Researcher: The target is a bacteriocin immunity protein from Ligilactobacillus murinus, with this sequence: MLTVKKDDVLLLLKSFKYSLEADGFSNSDLNFIDIASEKIKNNYTIRTEVNVVYQNFFTLNLIEKKSLSKETKELLYQLKKISNSGSIWTKINDLMTTNTWLGR

The starting minibinder is: SIFRTIADFVLDRIPTDDPELVAAKVIQIVEPENPPEDDADWERADRDFDEALPIAREVLAERNQ

Structure prediction before any mutation:
């Protein structure tokens, strides 16, 4: 498991949002990134909030079906490494206990 | 189908009327690569989502009777 610093994760999330906007995602659809960043600032568990971000993004792009830039793919891989519990069952539990669907 | 079984599992735990959300959560459970890494992973996820969406609609309609 990687040791991660709060400030590094907050920068990573900011970079991810910027990269998604450059790929054509609407800012109004990316609020889930800002919500996770605020929770991390308020000392919520980093792994959990990063997992929420990448699961919400997975949902978003199943609907939007956009081609992702190399920068976005690299950032997504970094988010995956931080969130990685190694277990599909942990990911399913996080998915079911997190209901931060894109305001829809 | 596996998609129907998983859609019911999702709806037992997450109350929603949005079939796109249900289908997306089904795909997030069934896809071997989460999130998808390469174009092939995304193409497979997209195909599975398109298949799961009408199933999610059917399950929601049945539960709202």
């Amino acid at each position: 498991m990687l040791t991660v610093k709060k400030d590094d994760v907050l920068l990573l999330l900011k970079s991810f949002k910027y990269s998604l906007e450059a790929d054509g995602f609407s800012n109004s659809d990316l609020n889930f990134i800002d919500i996770a960043s605020e929770k991390i600032k308020n000392n919520y568990t980093i792994r959990t909030e990063v997992n929420v971000v990448y699961q919400n993004f997975f949902t978003l792009n199943l609907i939007e079906k956009k081609s992702l830039s190399k920068e976005t793919k690299e950032l997504l891989y970094q988010l995956k490494k931080i969130s990685n519990s190694g277990s599909i069952w942990t990911k399913i539990n996080d998915l079911m206990t997190t209901n931060t669907w894109l305001g829809r | 189908s596996i998609f129907r079984t998983i859609a019911d599992f999702v709806l037992d735990r997450i109350p929603t009327d949005d079939p796109e959300l249900v289908a997306a959560k089904v795909i997030q459970i069934v896809e071997p690569e989460n999130p998808p890494e390469d174009d092939a992973d995304w193409e497979r996820a997209d195909r599975d989502f398109d298949e799961a969406l009408p199933i999610a609609r059917e399950v929601l309609a049945e539960r709202n009777q």

Modeller: All structures and binding effects here are computed predictions, not experimental measurements.

Researcher: What does I27M/I29N do in the binder's second helix?

Modeller: It is predicted to bind far worse. Ile27 originally rests against target Leu62, and Ile29 against target Leu95 and Met96. Polar asparagine probably suits that greasy surface poorly, but the mutant cannot be placed reliably, so neither mutation can be singled out.

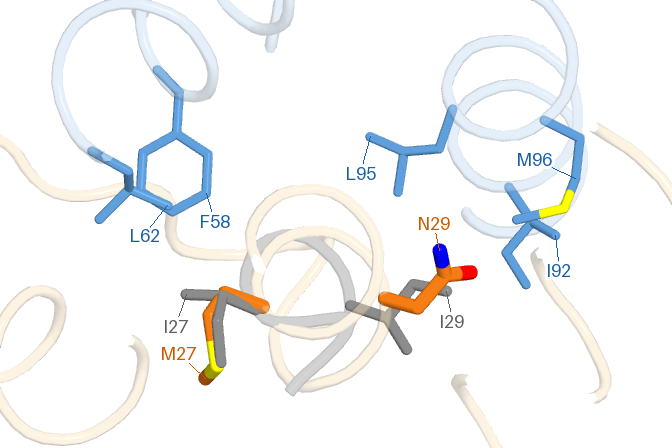
I27M/I29N near target Leu62, Leu95 and Met96, with old side chains gray, new ones orange and target residues blue. Throughout, dashed lines are the polar contacts of just the one model drawn; the text follows the consensus of the predictions, so the two can differ.

Researcher: And V10E/I27Y?

Modeller: The predicted effect is negative. Val10, in the first helix, only grazes target Met96, while Ile27 meets target Leu62. Added charge or bulk beside these nonpolar residues may be responsible, though the mutant's binding position is uncertain.

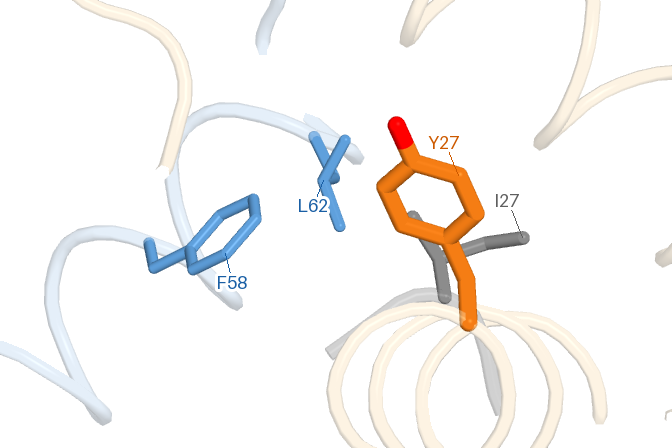
I27Y beside target Phe58 and Leu62.

Researcher: How about E20Q/F49M?

Modeller: Predicted binding is about the same, so the starting sequence remains the working design. Gln20 keeps glutamate's contact with target Ile63 but loses the salt bridge to target Arg104. In the third helix, Met49 takes over phenylalanine's hydrophobic contact with target Leu62.

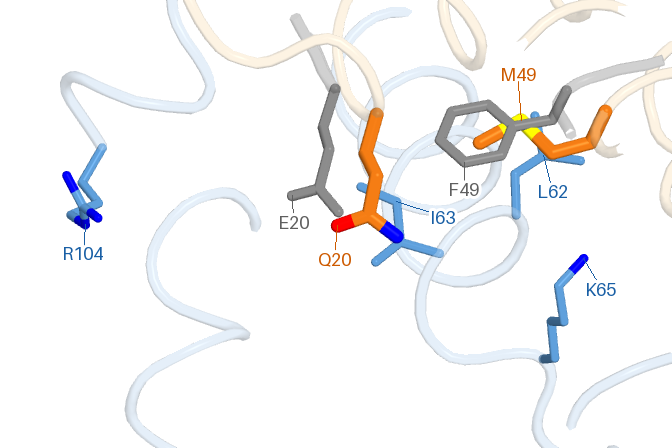
E20Q/F49M with target Leu62, Ile63 and Arg104.

Researcher: What happens with A24N/D50P?

Modeller: It is predicted to destabilize the complex greatly. Ala24 normally sits against target Thr59, and Asp50 pairs with target Lys65. Asparagine may crowd the interface, while proline removes a charge and could distort the third helix. No dependable structure emerges to distinguish these explanations.

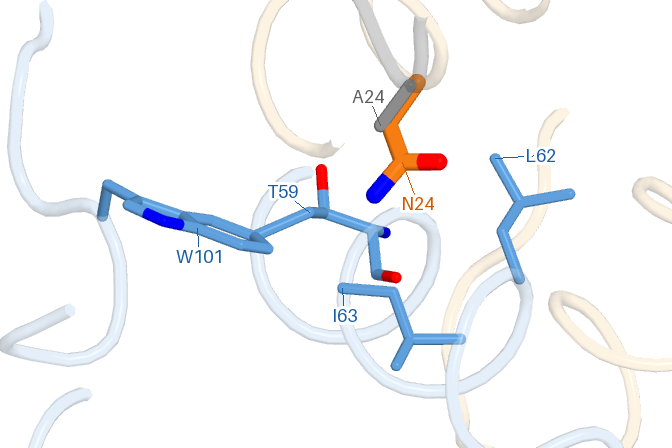
A24N laid onto the earlier design's pose, near target Thr59, Leu62 and Ile63.

Researcher: And E20Q/D46W?

Modeller: This mutant is predicted to bind far better and becomes the working design. In the third helix, Asp46's salt bridge to target Lys65 gives way to a tryptophan that lies against target Leu62, Lys65 and Lys66 and hydrogen-bonds to the target's Asn61 backbone. Lysine's long hydrocarbon stem can make a good seat for a ring.

Gln20 still touches target Ile63. Binder positions 18 and 20 lose their salt bridges to target Arg104, and binder Asn34 its hydrogen bond to target Gln55. Since E20Q made little difference alongside F49M, Trp46 is the likelier source of the gain.

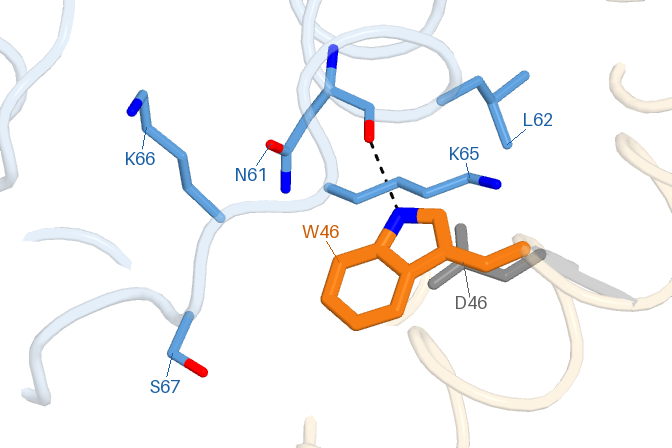
D46W among target Asn61, Leu62, Lys65 and Lys66.

Researcher: What does D38L/W42Y do on that background?

Modeller: Its predicted effect is strongly negative. Binder loop position 38 has no lasting target contact either way. Trp42, in the third helix, reaches target Phe57, Phe58, Asn61 and Leu68, whereas tyrosine keeps only Leu68, suggesting that it underfills the site.

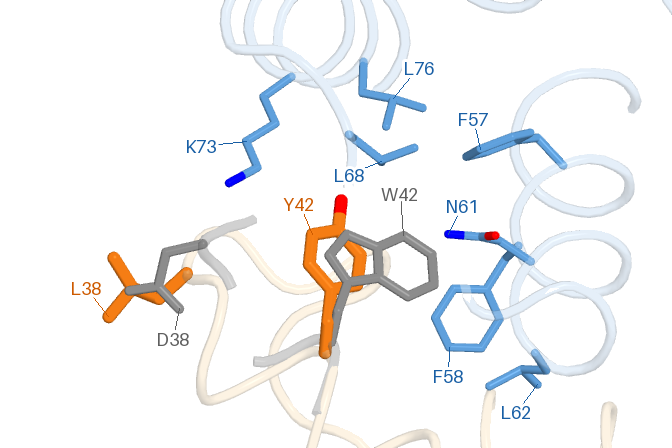
D38L/W42Y with target Phe57, Phe58, Asn61 and Leu68.

Researcher: And W42Y/F49I?

Modeller: It is also predicted to bind far worse. Tyr42 touches target Asn61 and Leu68 but again misses both phenylalanines, while Ile49 still meets target Leu62. Other contacts rearrange too, but the shared W42Y mutation points to lost aromatic packing.

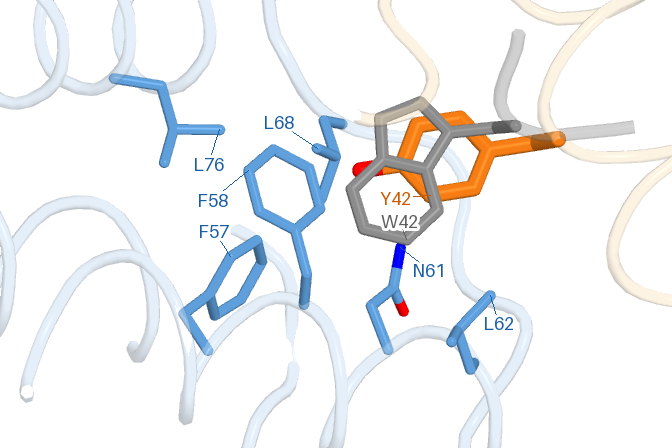
W42Y against target Phe57, Phe58, Asn61 and Leu68.

Researcher: What about K25L/W42N?

Modeller: The pair is predicted to destabilize the complex severely. Small, polar Asn42 retains only a faint touch on target Leu68, and Leu25 loses lysine's slight contact with target Leu95. The binder shifts, plausibly because tryptophan no longer anchors it.

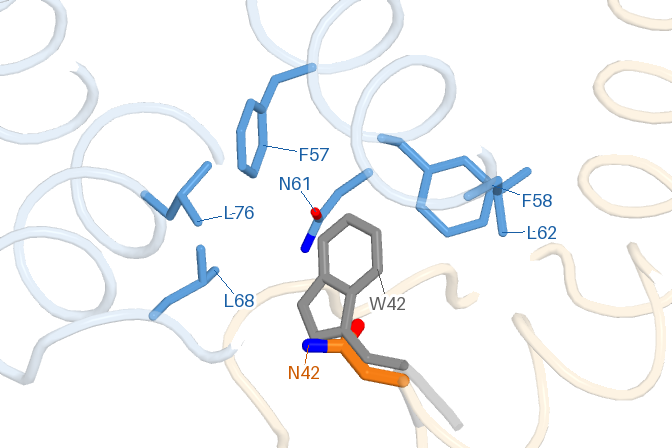
W42N near target Phe57, Phe58 and Leu68.

Researcher: How does E33Y/F49L fare?

Modeller: It is predicted to bind worse. In the binder's loop, Glu33 forms a salt bridge with target Lys91, which tyrosine trades for packing and a backbone hydrogen bond. Leu49 keeps the contact with target Leu62. The lost charge pair may matter, although the smaller side chain at 49 could contribute.

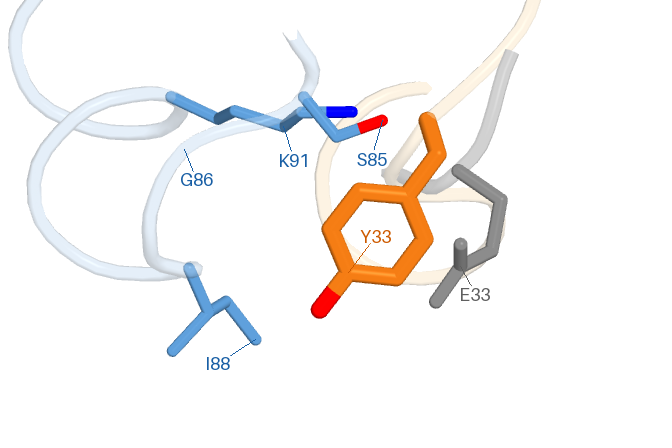
E33Y beside target Ile88 and Lys91.

Researcher: And D38Y/W42F?

Modeller: The predicted effect is negative. Tyr38, like aspartate, finds no steady partner. Phe42 reaches the same target residues as tryptophan, but the binder's loop loses contacts, including Glu37's salt bridge to target Lys80. Phenylalanine seems a closer substitute than tyrosine or asparagine, yet may lack the bulk this site favors.

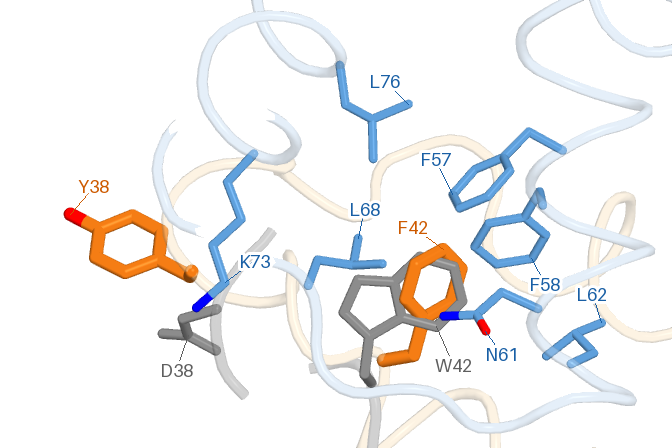
D38Y/W42F with target Phe57, Phe58, Asn61 and Leu68.

Researcher: What comes of I29L/D39E?

Modeller: Predicted binding hardly changes. Leu29 engages target Leu95 and Met96 more fully than isoleucine does, while binder position 39 exchanges a salt bridge to target Lys73 for a hydrogen bond to target Ser67. These conservative changes may each be minor, or may cancel.

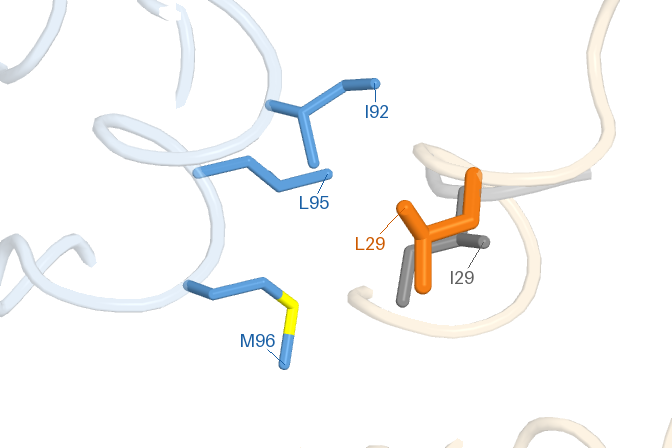
I29L near target Ile92, Leu95 and Met96.

Researcher: And L21K/A45S?

Modeller: The predicted effect is neutral. Leu21 only skims target Thr59, and lysine makes no stable contact. Ala45 brushes target Leu62, and serine brushes both that and target Phe58. Such marginal contacts probably explain why polar replacements are tolerated.

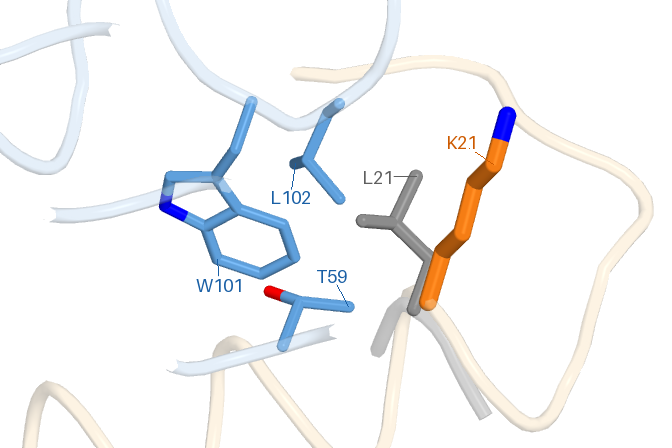
L21K near target Thr59, Trp101 and Leu102.

Researcher: What does I27K/P35A do?

Modeller: It is predicted to destabilize the complex. Lys27 still touches target Leu62 but brings a charge to a hydrophobic patch. In the loop, Pro35 lies against target Tyr54 and Lys80, whereas alanine meets target Tyr54 and Phe58. Either the charge or a looser loop could be costly.

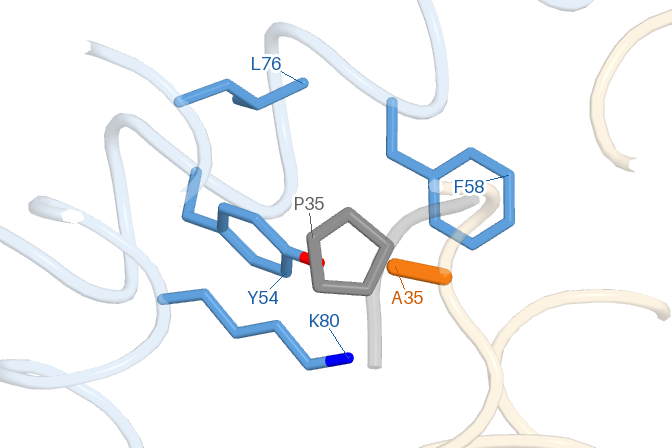
P35A with target Tyr54, Phe58 and Lys80.

Researcher: And K25P/P35I?

Modeller: This one is predicted to bind much worse. Pro25 loses lysine's light contact with target Leu95, and the binder moves, with Ile35 meeting target Lys81 instead of Tyr54 and Lys80. Proline cannot donate a backbone hydrogen bond and may disrupt the second helix, though its effect is not isolated.

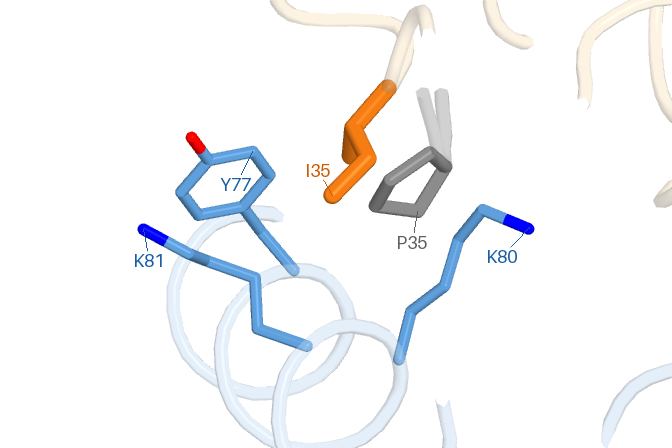
P35I near target Tyr77, Lys80 and Lys81, with the old binder laid onto the new pose.

Researcher: How about F9Y/D39Q?

Modeller: It is predicted to bind about as well as the working design. Tyr9 preserves the first helix's aromatic contact with target Met96. Gln39 replaces the salt bridge to target Lys73 with a hydrogen bond to target Ser67, again suggesting that this bridge is replaceable.

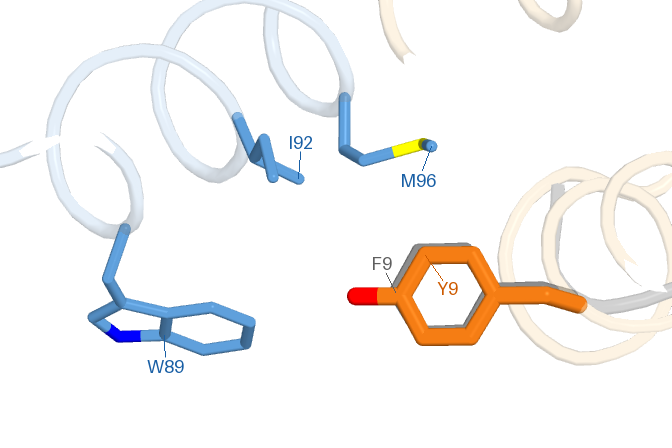
F9Y beside target Trp89, Ile92 and Met96.

Researcher: And I29V/P35S?

Modeller: Little change is predicted. Val29, like isoleucine, lightly touches target Leu95 and Met96. Ser35 gives up target Lys80 but stays against target Tyr54 and adds a hydrogen bond to it, which may compensate. Proline therefore seems optional here.

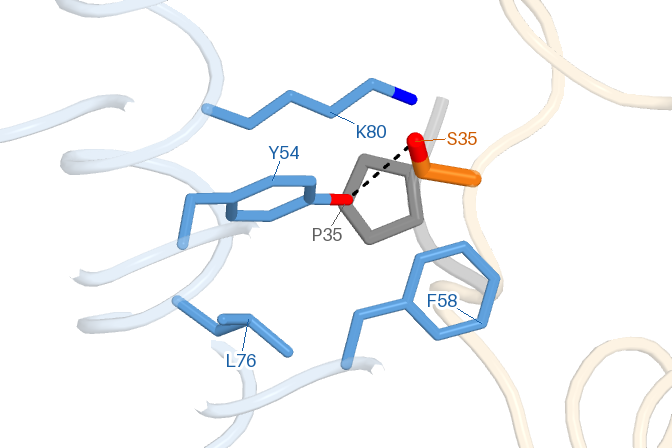
P35S with target Tyr54, Phe58 and Lys80.

Researcher: What happens with Q28L/P32I?

Modeller: It is predicted to stabilize the complex, and this mutant becomes the working design. In the second helix, Leu28 keeps glutamine's packing against target Phe58 and Leu95 but gives up hydrogen bonds to target Thr59 and the Gln55 backbone. In the loop, Pro32 touches target Ile88, whereas Ile32 reaches target Lys91, Ile92 and Leu95. Binder Phe9 also gains target Ile92, and binder Lys25 bonds to the target's Thr98 backbone. Better coverage of nonpolar surface plausibly explains the pair's benefit.

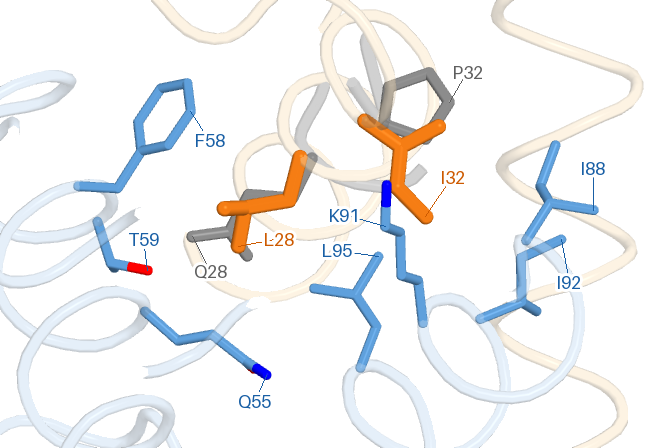
Q28L/P32I among target Phe58, Lys91, Ile92 and Leu95.

Researcher: And L28Q/F49Y from there?

Modeller: Predicted binding stays about level. Gln28 recovers its hydrogen bonds to target Gln55 and Thr59, while some neighboring contacts disappear. Tyr49 keeps target Leu62 but loses phenylalanine's contact with target Ile63. This hints that Ile32 matters more than Leu28, unless Tyr49 masks a loss.

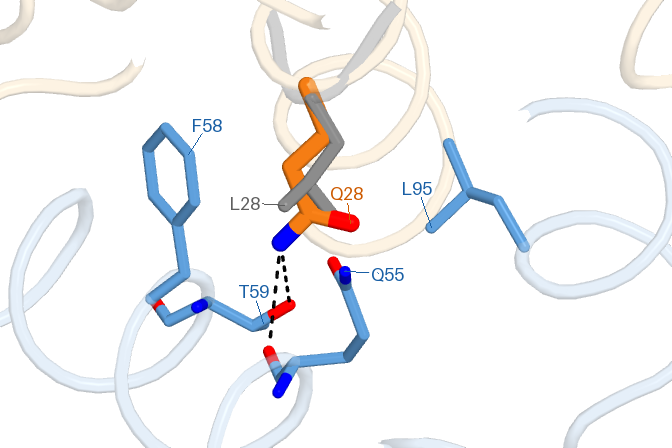
L28Q with target Gln55, Phe58, Thr59 and Leu95.

Researcher: What about D18N/F49Y?

Modeller: The predicted effect is negligible. Asn18, in a loop, loses aspartate's glancing contact with target Trp101, and Tyr49 again holds target Leu62 without Ile63. F49Y thus looks roughly neutral, which strengthens the inference about Ile32.

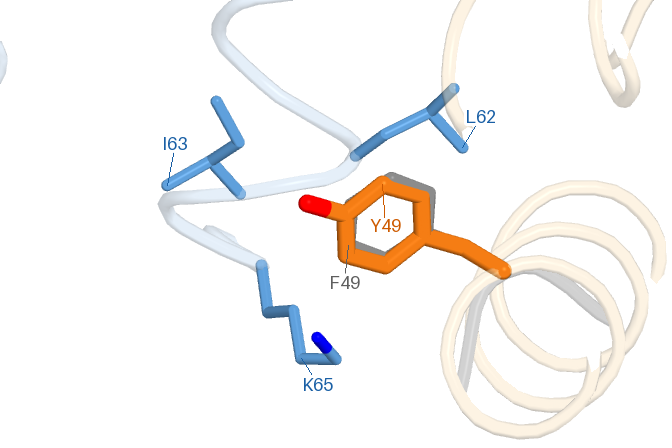
F49Y beside target Leu62, Ile63 and Lys65.

Researcher: Which design comes out best overall?

Modeller: The one carrying E20Q/Q28L/P32I/D46W, which is predicted to bind far better than the start: SIFRTIADFVLDRIPTDDPQLVAAKVILIVEIENPPEDDADWERAWRDFDEALPIAREVLAERNQ

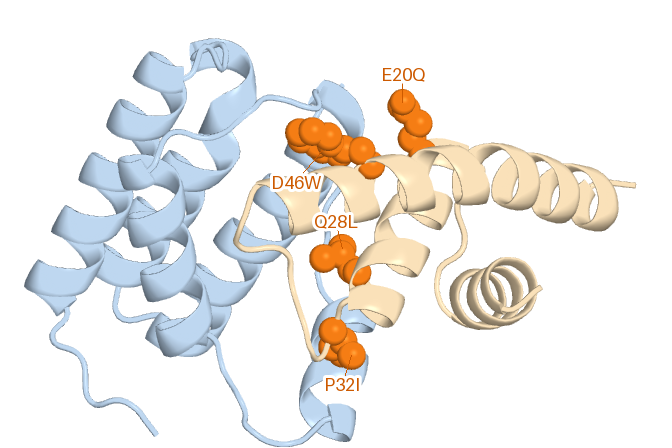
The final complex, with the target pale blue, the binder pale orange and side chains that differ from the start as orange spheres.

Researcher: So what does this target want from a binder?

Modeller: The predictions favor large aromatic anchors on the binder's third helix: Trp42 against target Phe57, Phe58, Asn61 and Leu68, and Trp46 across target Leu62, Lys65 and Lys66, with a hydrogen bond to the Asn61 backbone. They also favor hydrophobic cover, with binder Ile27 on target Phe58 and Leu62, Ile32 on target Ile92 and Leu95, and an aromatic ring at 9 on target Met96. Binder Glu33, paired with target Lys91, seems worth keeping.

There appears to be more freedom elsewhere in the binder: leucine or glutamine at 28, phenylalanine, tyrosine or methionine at 49, and several polar residues at 39. Because the mutations come in pairs, individual blame is tentative, but the predictions argue against shrinking Trp42, putting proline into the contacting helices, enlarging Ala24, or placing charged or strongly polar side chains at binder positions 10, 27 and 29.